Side-chain changes in a minibinder against a phytanoyl-CoA dioxygenase

The target is a phytanoyl-CoA dioxygenase from an unclassified Oleiphilus, and the sequence used may represent one domain of the protein. Its site is formed largely by loops, together with a strand-borne tyrosine and tryptophan. All structures described here are computed, as is every judgement of whether a change helps, harms or preserves binding; none is measured.

Target sequence: MSNKYDKYKKKKFWKEMLPALSISGTENKVIPESKYFDLELNRSTLVAEGYQEFPEVLSNKEVTKLRDGIIALHKNQMLPVFCMLFDEYWQCVAKFQKLLVNVLGAEALMLPDFWAWHVDPKKSESGWGPHRDKLSNTLTHDGMPKSLTMWIALSDATPKNGCMYMVPADQDPYYLSFDTKDVPTDMQSVRALPAKAGTAFIWNQRVFHWGGKSQKTSVSPRISIAFEFQRGDIAPYNEPLLPLQLFPDFETRLRLVGKQILQYRHMYGFSDDLTSLAQSFFKTSG

Starting minibinder, 85 residues: MDYEDQKVIIFNLGGGDIEEVLLEDVIPFYEKLKKEGKYPKLVKQLEEEIKKREKSPVDIPYSVTPEEEDIEVVKSFLKSLEEAR

In silico complex, binder last:
């Protein structure tokens, strides 16, 4: 008899749950450069405010495919983060290579710290509470990021369904107060960041931000994904570091997803069963 | 989706507790704080300003903190709503 976690270690289980999506065999896929997004980085804005918005970068077709994948996971009582087992989410990240190299340099690497949200208004759920992604100095001497978060809306994100909020870097008196717990308390400079589906934000990991609470009057959940990146010429903030274009094989994706479930279990209070499932991925033989 | 009509007031309640309150929900929020017995100076100031309040949408987020100096932020917000009338 198979143990109760064996089915989750099979590509077939996931492909049957999400038949519109793909899990490559042993091949690493590289998307052609012609598919990369051609996004204009505004360096002065990124330095001054700590973030930049790229409205509706993803096409309607791409948004629908990625959003529906997370909805299907949710309907099957699987965490949204399991979306990272599927090729299409890795392909999405790969399209940002030009932007990421422009921000972080030619040696830019992906951190394993990805996550995905389905913020359900019926349950009055919220995004993550107010924080900075890093307490340390994540800025180069000219104020550019050493590390970066990219957040992508896969649904419309609104105040009613829990959009992002942040304090712009130049309005945060503690933005440069590294290795302290000092956070802004004056909310007058806060920006709500509503977004149409397909919009991407990037921010320097010093920026004080949070995901808002959804209201029961909202008819739609807030669905989103986020990824983290760093310069290749600094010590890793977390491991493993991943090349921007190299897609991990399925067994590696299971371990990466399991790692993220364990890393964030304190924020969600995950069941012992889910915790054990995540731990079982480190004992996988595909 | 018309989210420009979803105006929020942002309250910093301390201890990392930040609330984004839709403008239409300010009165229920005040009543919640009053019932819980928290932030009595803020509750009192909100009570006074709500009694004077006219409907006037705010185009951008506005924030309030629970400290005494943050009561001036609430007053300024509510005053701007009255003046927009």
């Amino acid at each position: 008899m198979s143990n109760k976690y064996d089915k989750y270690k099979k590509k077939k289980f996931w492909k049957e749950m999400l038949p519109a999506l793909s899990i490559s065999g042993t091949e690493n896929k590289v998307i052609p450069e012609s598919k990369y997004f051609d996004l204009e980085l505004n360096r002065s804005t990124l330095v001054a405010e700590g973030y930049q918005e790229f409205p509706e970068v993803l096409s309607n077709k791409e948004v629908t495919k990625l959003r529906d994948g997370i909805i299907a996971l949710h309907k099957n009582q699987m965490l949204p983060v399991f979306c990272m087992l599927f090729d299409e989410y890795w392909q999405c990240v790969a399209k940002f290579q030009k932007l990421l190299v422009n921000v972080l340099g030619a040696e830019a690497l992906m951190l394993p710290d990805f996550w995905a949200w389905h913020v359900d208004p019926k349950k009055s759920e919220s995004g993550w509470g107010p924080h900075r992604d890093k307490l340390s100095n994540t800025l180069t001497h000219d104020g550019m990021p050493k590390s970066l978060t990219m957040w992508i809306a896969l649904s419309d994100a609104t105040p009613k369904n829990g959009c992002m909020y942040m304090v712009p870097a130049d309005q945060d008196p503690y933005y440069l107060s590294f290795d302290t717990k000092d956070v802004p308390t004056d909310m007058q400079s806060v920006r709500a960041l509503p977004a149409k589906a397909g919009t991407a934000f990037i921010w320097n990991q010093r920026v004080f931000h949070w995901g808002g609470k959804s209201q029961k009057t909202s008819v739609s959940p807030r669905i989103s994904i986020a990824f983290e990146f760093q310069r290749g010429d600094i010590a890793p903030y977390n491991e493993p570091l991943l090349p921007l274009q190299l897609f991990p094989d399925f067994e590696t994706r299971l371990r990466l997803v399991g790692k993220q479930i364990l890393q964030y279990r304190h924020m969600y209070g995950f069941s012992d069963d889910l915790t054990s499932l995540a731990q079982s991925f480190f004992k996988t033989s595909g | 989706m018309d989210y420009e009509d979803q105006k929020v007031i942002i309250f910093n309640l301390g201890g990392g507790d930040i609330e984004e309150v839709l403008l239409e929900d300010v009165i229920p929020f005040y009543e919640k704080l009053k019932k819980e017995g928290k932030y009595p100076k803020l509750v009192k100031q909100l009570e006074e300003e709500i009694k004077k309040r006219e409907k006037s949408p705010v185009d951008i987020p506005y924030s309030v903190t629970p400290e005494e100096e943050d009561i001036e932020v609430v007053k300024s917000f509510l005053k701007s709503l009255e003046e927009a009338r």

In the starting model, the binder's N-terminal loop lies along the target's Asp156 to Lys160, where binder Gln6 hydrogen bonds to Thr158 and the backbone of Lys160. The first binder strand sets Val8 against the target's Pro159 and Ile10 against Tyr165, Met187, Val190 and Trp210. The second strand contributes Ile18, Glu20 and Leu22.

Introducing I18W into this design gives a predicted decline in binding. Ile18, on the second strand, rests against the target's Pro130, Met187, Phe208 and Trp210, and the mutant cannot be placed reliably on the target. Tryptophan shares the hydrophobic character of this patch, so its bulk may be the difficulty in this arrangement.

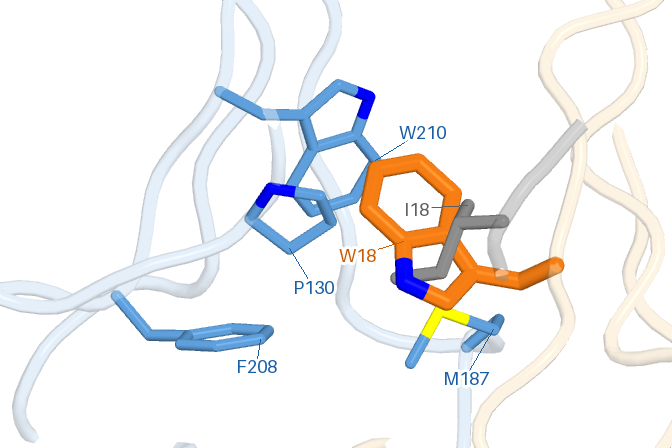
I18W laid onto the earlier design's pose, with the old side chain in gray, the new one in orange and target Pro130, Met187, Phe208 and Trp210 in blue. The close-ups each come from a single predicted structure, whose polar contacts are dashed; the text counts only contacts that most of the models share.

E20P is expected to weaken binding. Binder Glu20 lies against the target's Tyr165 and hydrogen bonds to Trp210 and the backbone of Lys213, whereas the mutant has no dependable pose. Proline cannot replace the carboxylate, and its ring and missing amide hydrogen generally suit strands poorly.

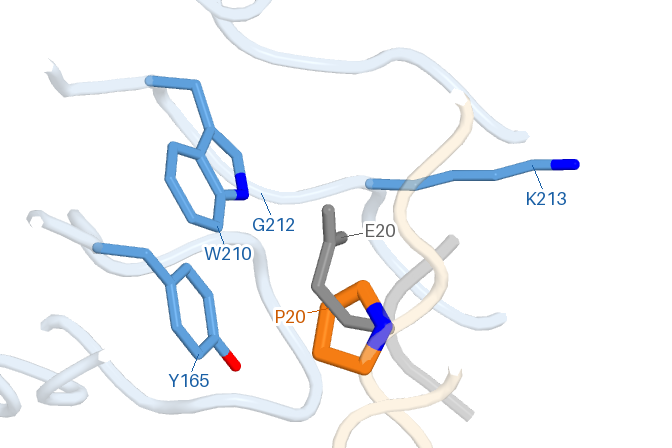
E20P with target Tyr165, Trp210, Gly212 and Lys213.

For D25S, the predicted verdict is worse. Asp25, in the binder's first helix, only grazes the target's Gln215, yet the serine mutant has no well-defined placement. So slight a contact does not explain the result.

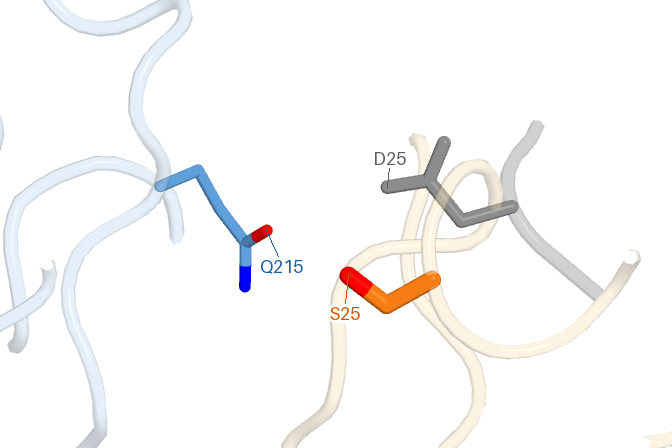
D25S laid onto the earlier design's pose, with target Gln215.

As far as modelled binding goes, E24R/V64A is detrimental. Glu24, in the first helix, brushes the target's Lys160, while Val64, on the third strand, has no persistent target contact. The mutant's position is uncertain. A positive charge near the lysine could be unfavorable, as could a smaller side chain in the strand, but the effects cannot be separated.

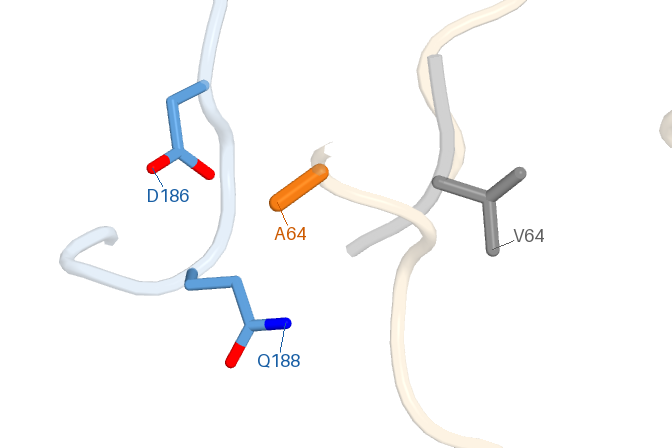
V64A laid onto the earlier design's pose, with target Asp186 and Gln188.

What E24Y does to predicted binding is weaken it, and again no reliable complex emerges. Like arginine, tyrosine removes a negative charge from the neighborhood of the target's Lys160. That attraction may be useful, although the original contact is marginal.

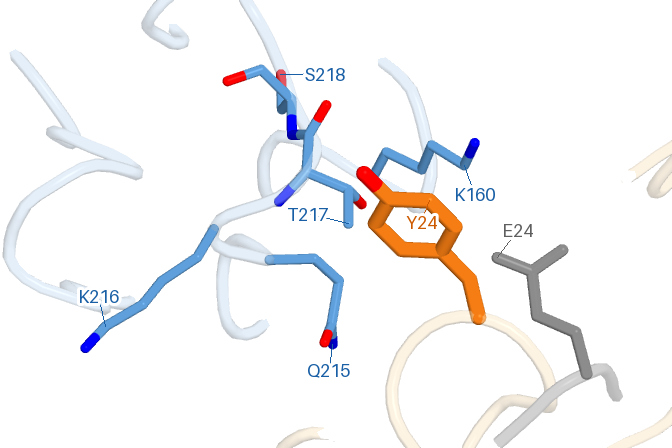
E24Y laid onto the earlier design's pose, with target Lys160, Gln215, Lys216, Thr217 and Ser218.

If E20R is made, the binder is expected to bind less well. The mutant has no trustworthy pose. Glutamate can accept a hydrogen bond from the indole of the target's Trp210, whereas the arginine side chain is a donor, which suggests that an acceptor is needed here.

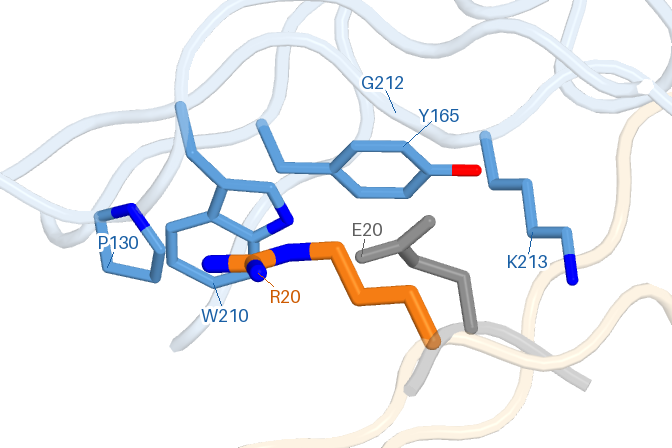
E20R with target Pro130, Tyr165, Trp210, Gly212 and Lys213.

Introducing T65K produces essentially no shift in predicted binding. Neither threonine nor lysine at this binder loop position makes lasting contact with the target, consistent with the neutral result. The starting sequence remains the best design so far.

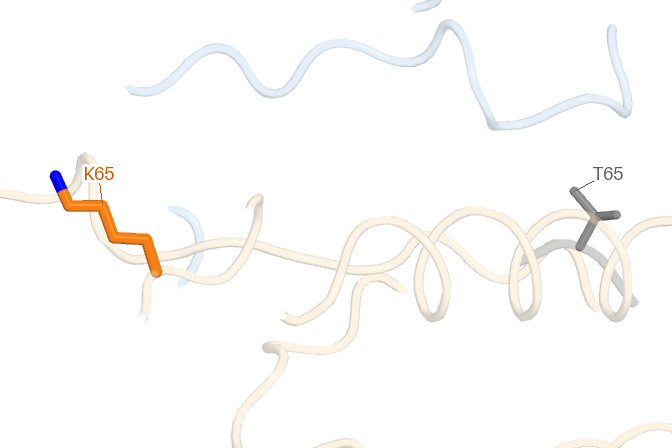
T65K with the old binder laid onto the new pose and no target residue close enough to draw.

P61V is predicted to strengthen binding greatly. Pro61, in a binder loop, has no stable target contact, but Val61 packs against the target's Tyr165, Val190, Arg191 and Ala192 and forms a main-chain hydrogen bond with Val190. The pose shifts: binder Asp59 pairs its backbone with that of Ala192, and binder Ser63 hydrogen bonds to Gln188 through both backbone and side chain. In exchange, binder Ile10 leaves Tyr165 and Ile18 leaves Phe208.

Valine supplies the amide hydrogen that proline lacks and favors an extended conformation. It probably lets this segment lie along the target's backbone much as one strand pairs with another, while its branched side chain covers hydrophobic surface. This mutant becomes the best design so far.

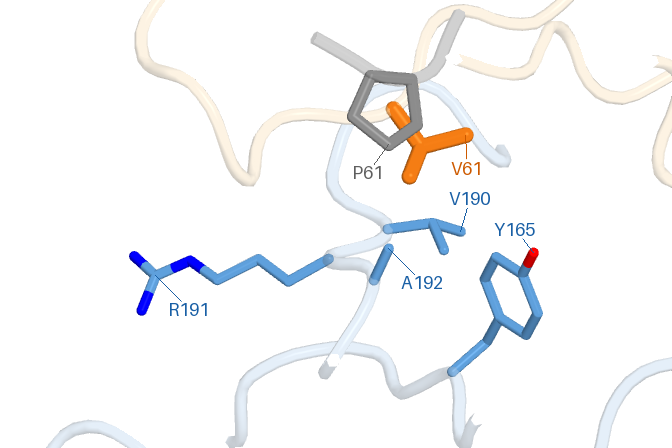
P61V with target Tyr165, Val190, Arg191 and Ala192.

For E20P on this new background, the computed verdict is far worse. Proline still touches the target's Tyr165, but the hydrogen bond to Trp210 disappears, and binder Val61 loses contact with Arg191. Packing on the tyrosine is apparently insufficient, though strand distortion may also contribute.

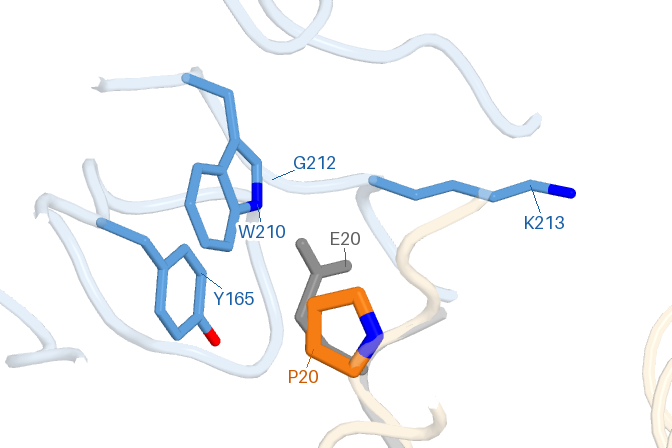
E20P with target Tyr165, Trp210, Gly212 and Lys213.

In terms of predicted binding, S63R is strongly detrimental. In the best design so far, Ser63 on the third strand sits against the target's Met187 and hydrogen bonds to its backbone and to Gln188. The arginine mutant cannot be positioned with confidence. A small hydroxyl side chain suits closely apposed chains, and a long, charged one probably cannot fit the same space.

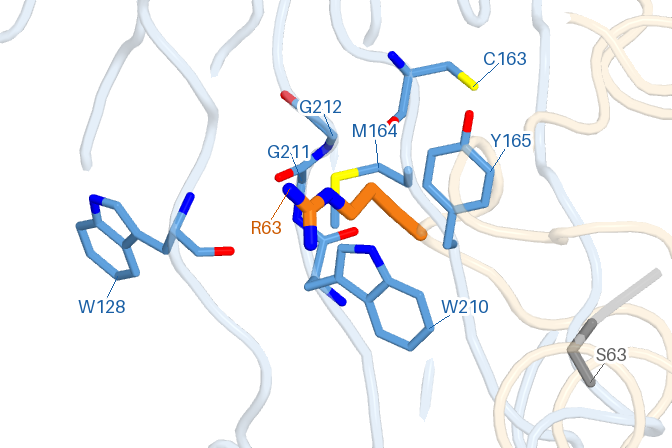
S63R laid onto the earlier design's pose, with target Trp128, Cys163, Met164, Tyr165, Trp210, Gly211 and Gly212.

The modelled effect of K32E/R53Q is to strengthen binding. These positions, in the binder's first and second helices, have no consistent target contact before or after. Elsewhere, binder Ile10 loses its packing on Met187 and Val61 its packing on Arg191, so the contacts do not account for the gain. A more negative charge or an effect on the fold might, but neither change can be credited alone. Both are carried forward with P61V in the best design so far.

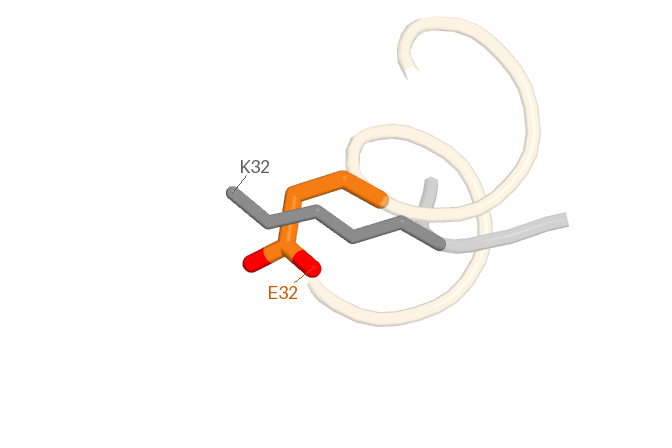
K32E, with no target residue close enough to draw.

If N12I/R85H is made, the binder is predicted to bind far less well. On the first strand, isoleucine preserves Asn12's packing on the target's Met187 but cannot reproduce its hydrogen bond to the backbone of Thr185. At the C terminus, Arg85 lies against the target's Gln215 and hydrogen bonds through its backbone to Lys216, whereas histidine holds no regular contact. Binder Ser63 also stops packing on Met187. Either change, or both, could be responsible.

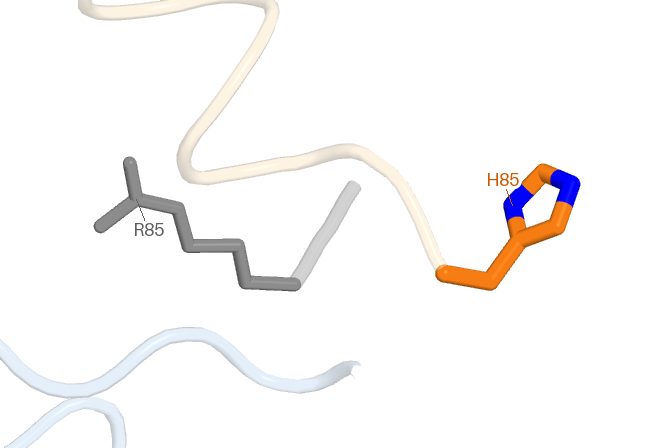
R85H with the old binder laid onto the new pose and no target residue close enough to draw.

Introducing E24R/R85Y brings a decline in computed binding. Arg24 places a positive charge close to the target's Lys160, and Tyr85 rests on Thr217 in place of the earlier contacts with Gln215 and Lys216. The backbone hydrogen bond from binder Ser63 to Gln188 is also lost. Repulsion would fit the earlier results at position 24, but this mutant does not isolate it.

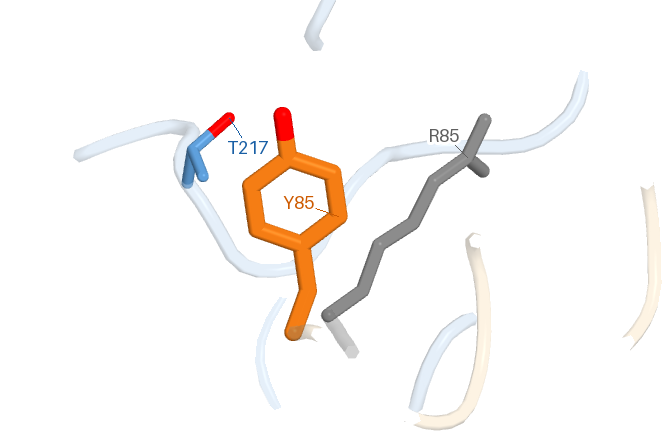
R85Y with the old binder laid onto the new pose, showing target Thr217.

I18W, now made alongside P61V/K32E/R53Q, is expected to strengthen binding. Trp18 packs on the target's Pro130, Met187, Phe208 and Trp210, as isoleucine does in the best design so far. Binder Ile10 regains Met187, and Asn12 adds a hydrogen bond to the backbone of Asp186. Binder Val8 loses Tyr165, Ile10 loses Trp210, and Glu20 loses its bond to the backbone of Lys213.

The broad indole may cover the hydrophobic patch more fully. Since the same change is unfavorable in the starting design, its benefit seems to depend on the intervening changes, plausibly the shifted pose that accompanies Val61. This mutant becomes the best design so far.

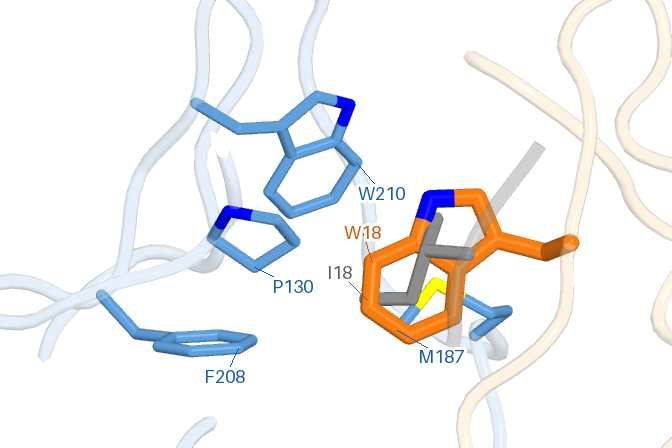
I18W with target Pro130, Met187, Phe208 and Trp210.

For E20S, the predicted verdict is far worse. Serine keeps the contact with the target's Tyr165 but loses the hydrogen bond to Trp210, probably because it is too short. Binder Asn12 loses its bond to Asp186 and Val61 its packing on Tyr165, while a new contact between binder Glu82 and the target's Lys213 does not compensate. Because serine is less disruptive to a strand than proline, the result points to the carboxylate and its reach.

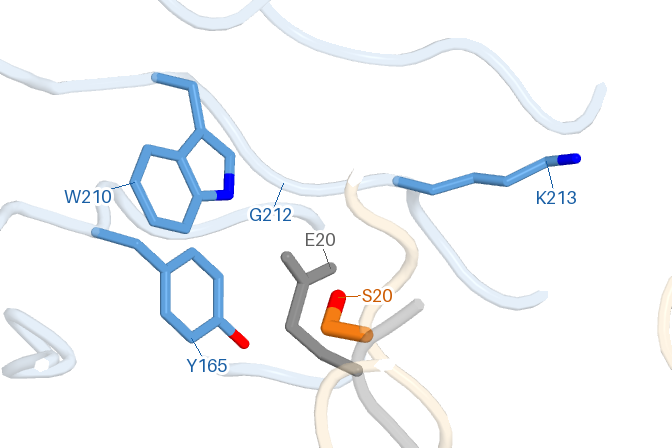
E20S with target Tyr165, Trp210, Gly212 and Lys213.

The best design overall carries I18W/K32E/R53Q/P61V. Its predicted binding is far better than that of the starting design, and its interface is modelled with confidence.

Final sequence: MDYEDQKVIIFNLGGGDWEEVLLEDVIPFYEELKKEGKYPKLVKQLEEEIKKQEKSPVDIVYSVTPEEEDIEVVKSFLKSLEEAR

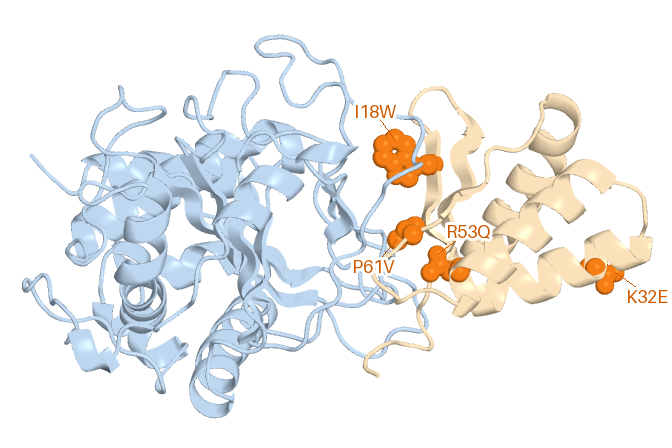
The whole final complex, with the target in pale blue, the binder in pale orange and the side chains that differ from the start as orange spheres.

For this target, the predictions favor a binder whose backbone pairs with the target's Val190 and Ala192 through positions 61 and 59, with a branched hydrophobic residue such as valine at 61 and a small hydrogen-bonding serine at 63. Position 20 is best served by glutamate, which reaches the target's Trp210. Position 18 needs a hydrophobic side chain against Pro130, Met187, Phe208 and Trp210, with tryptophan favored only once the other retained changes are present. The final model also uses binder Tyr3 and Gln6 along the target's Asp156 to Lys160, hydrophobic Val8, Ile10 and Leu22, and salt bridges from binder Asp2 to Lys196 and Glu82 to Lys213, although none of these positions is varied.

On less direct evidence, the predictions favor keeping the binder's Asn12, Glu24, Asp25 and Arg85, and adopting Glu32 and Gln53 together. They disfavor proline at 61, proline, arginine or serine at 20, a long basic side chain at 63 and, more tentatively, positive charge beside the target's Lys160.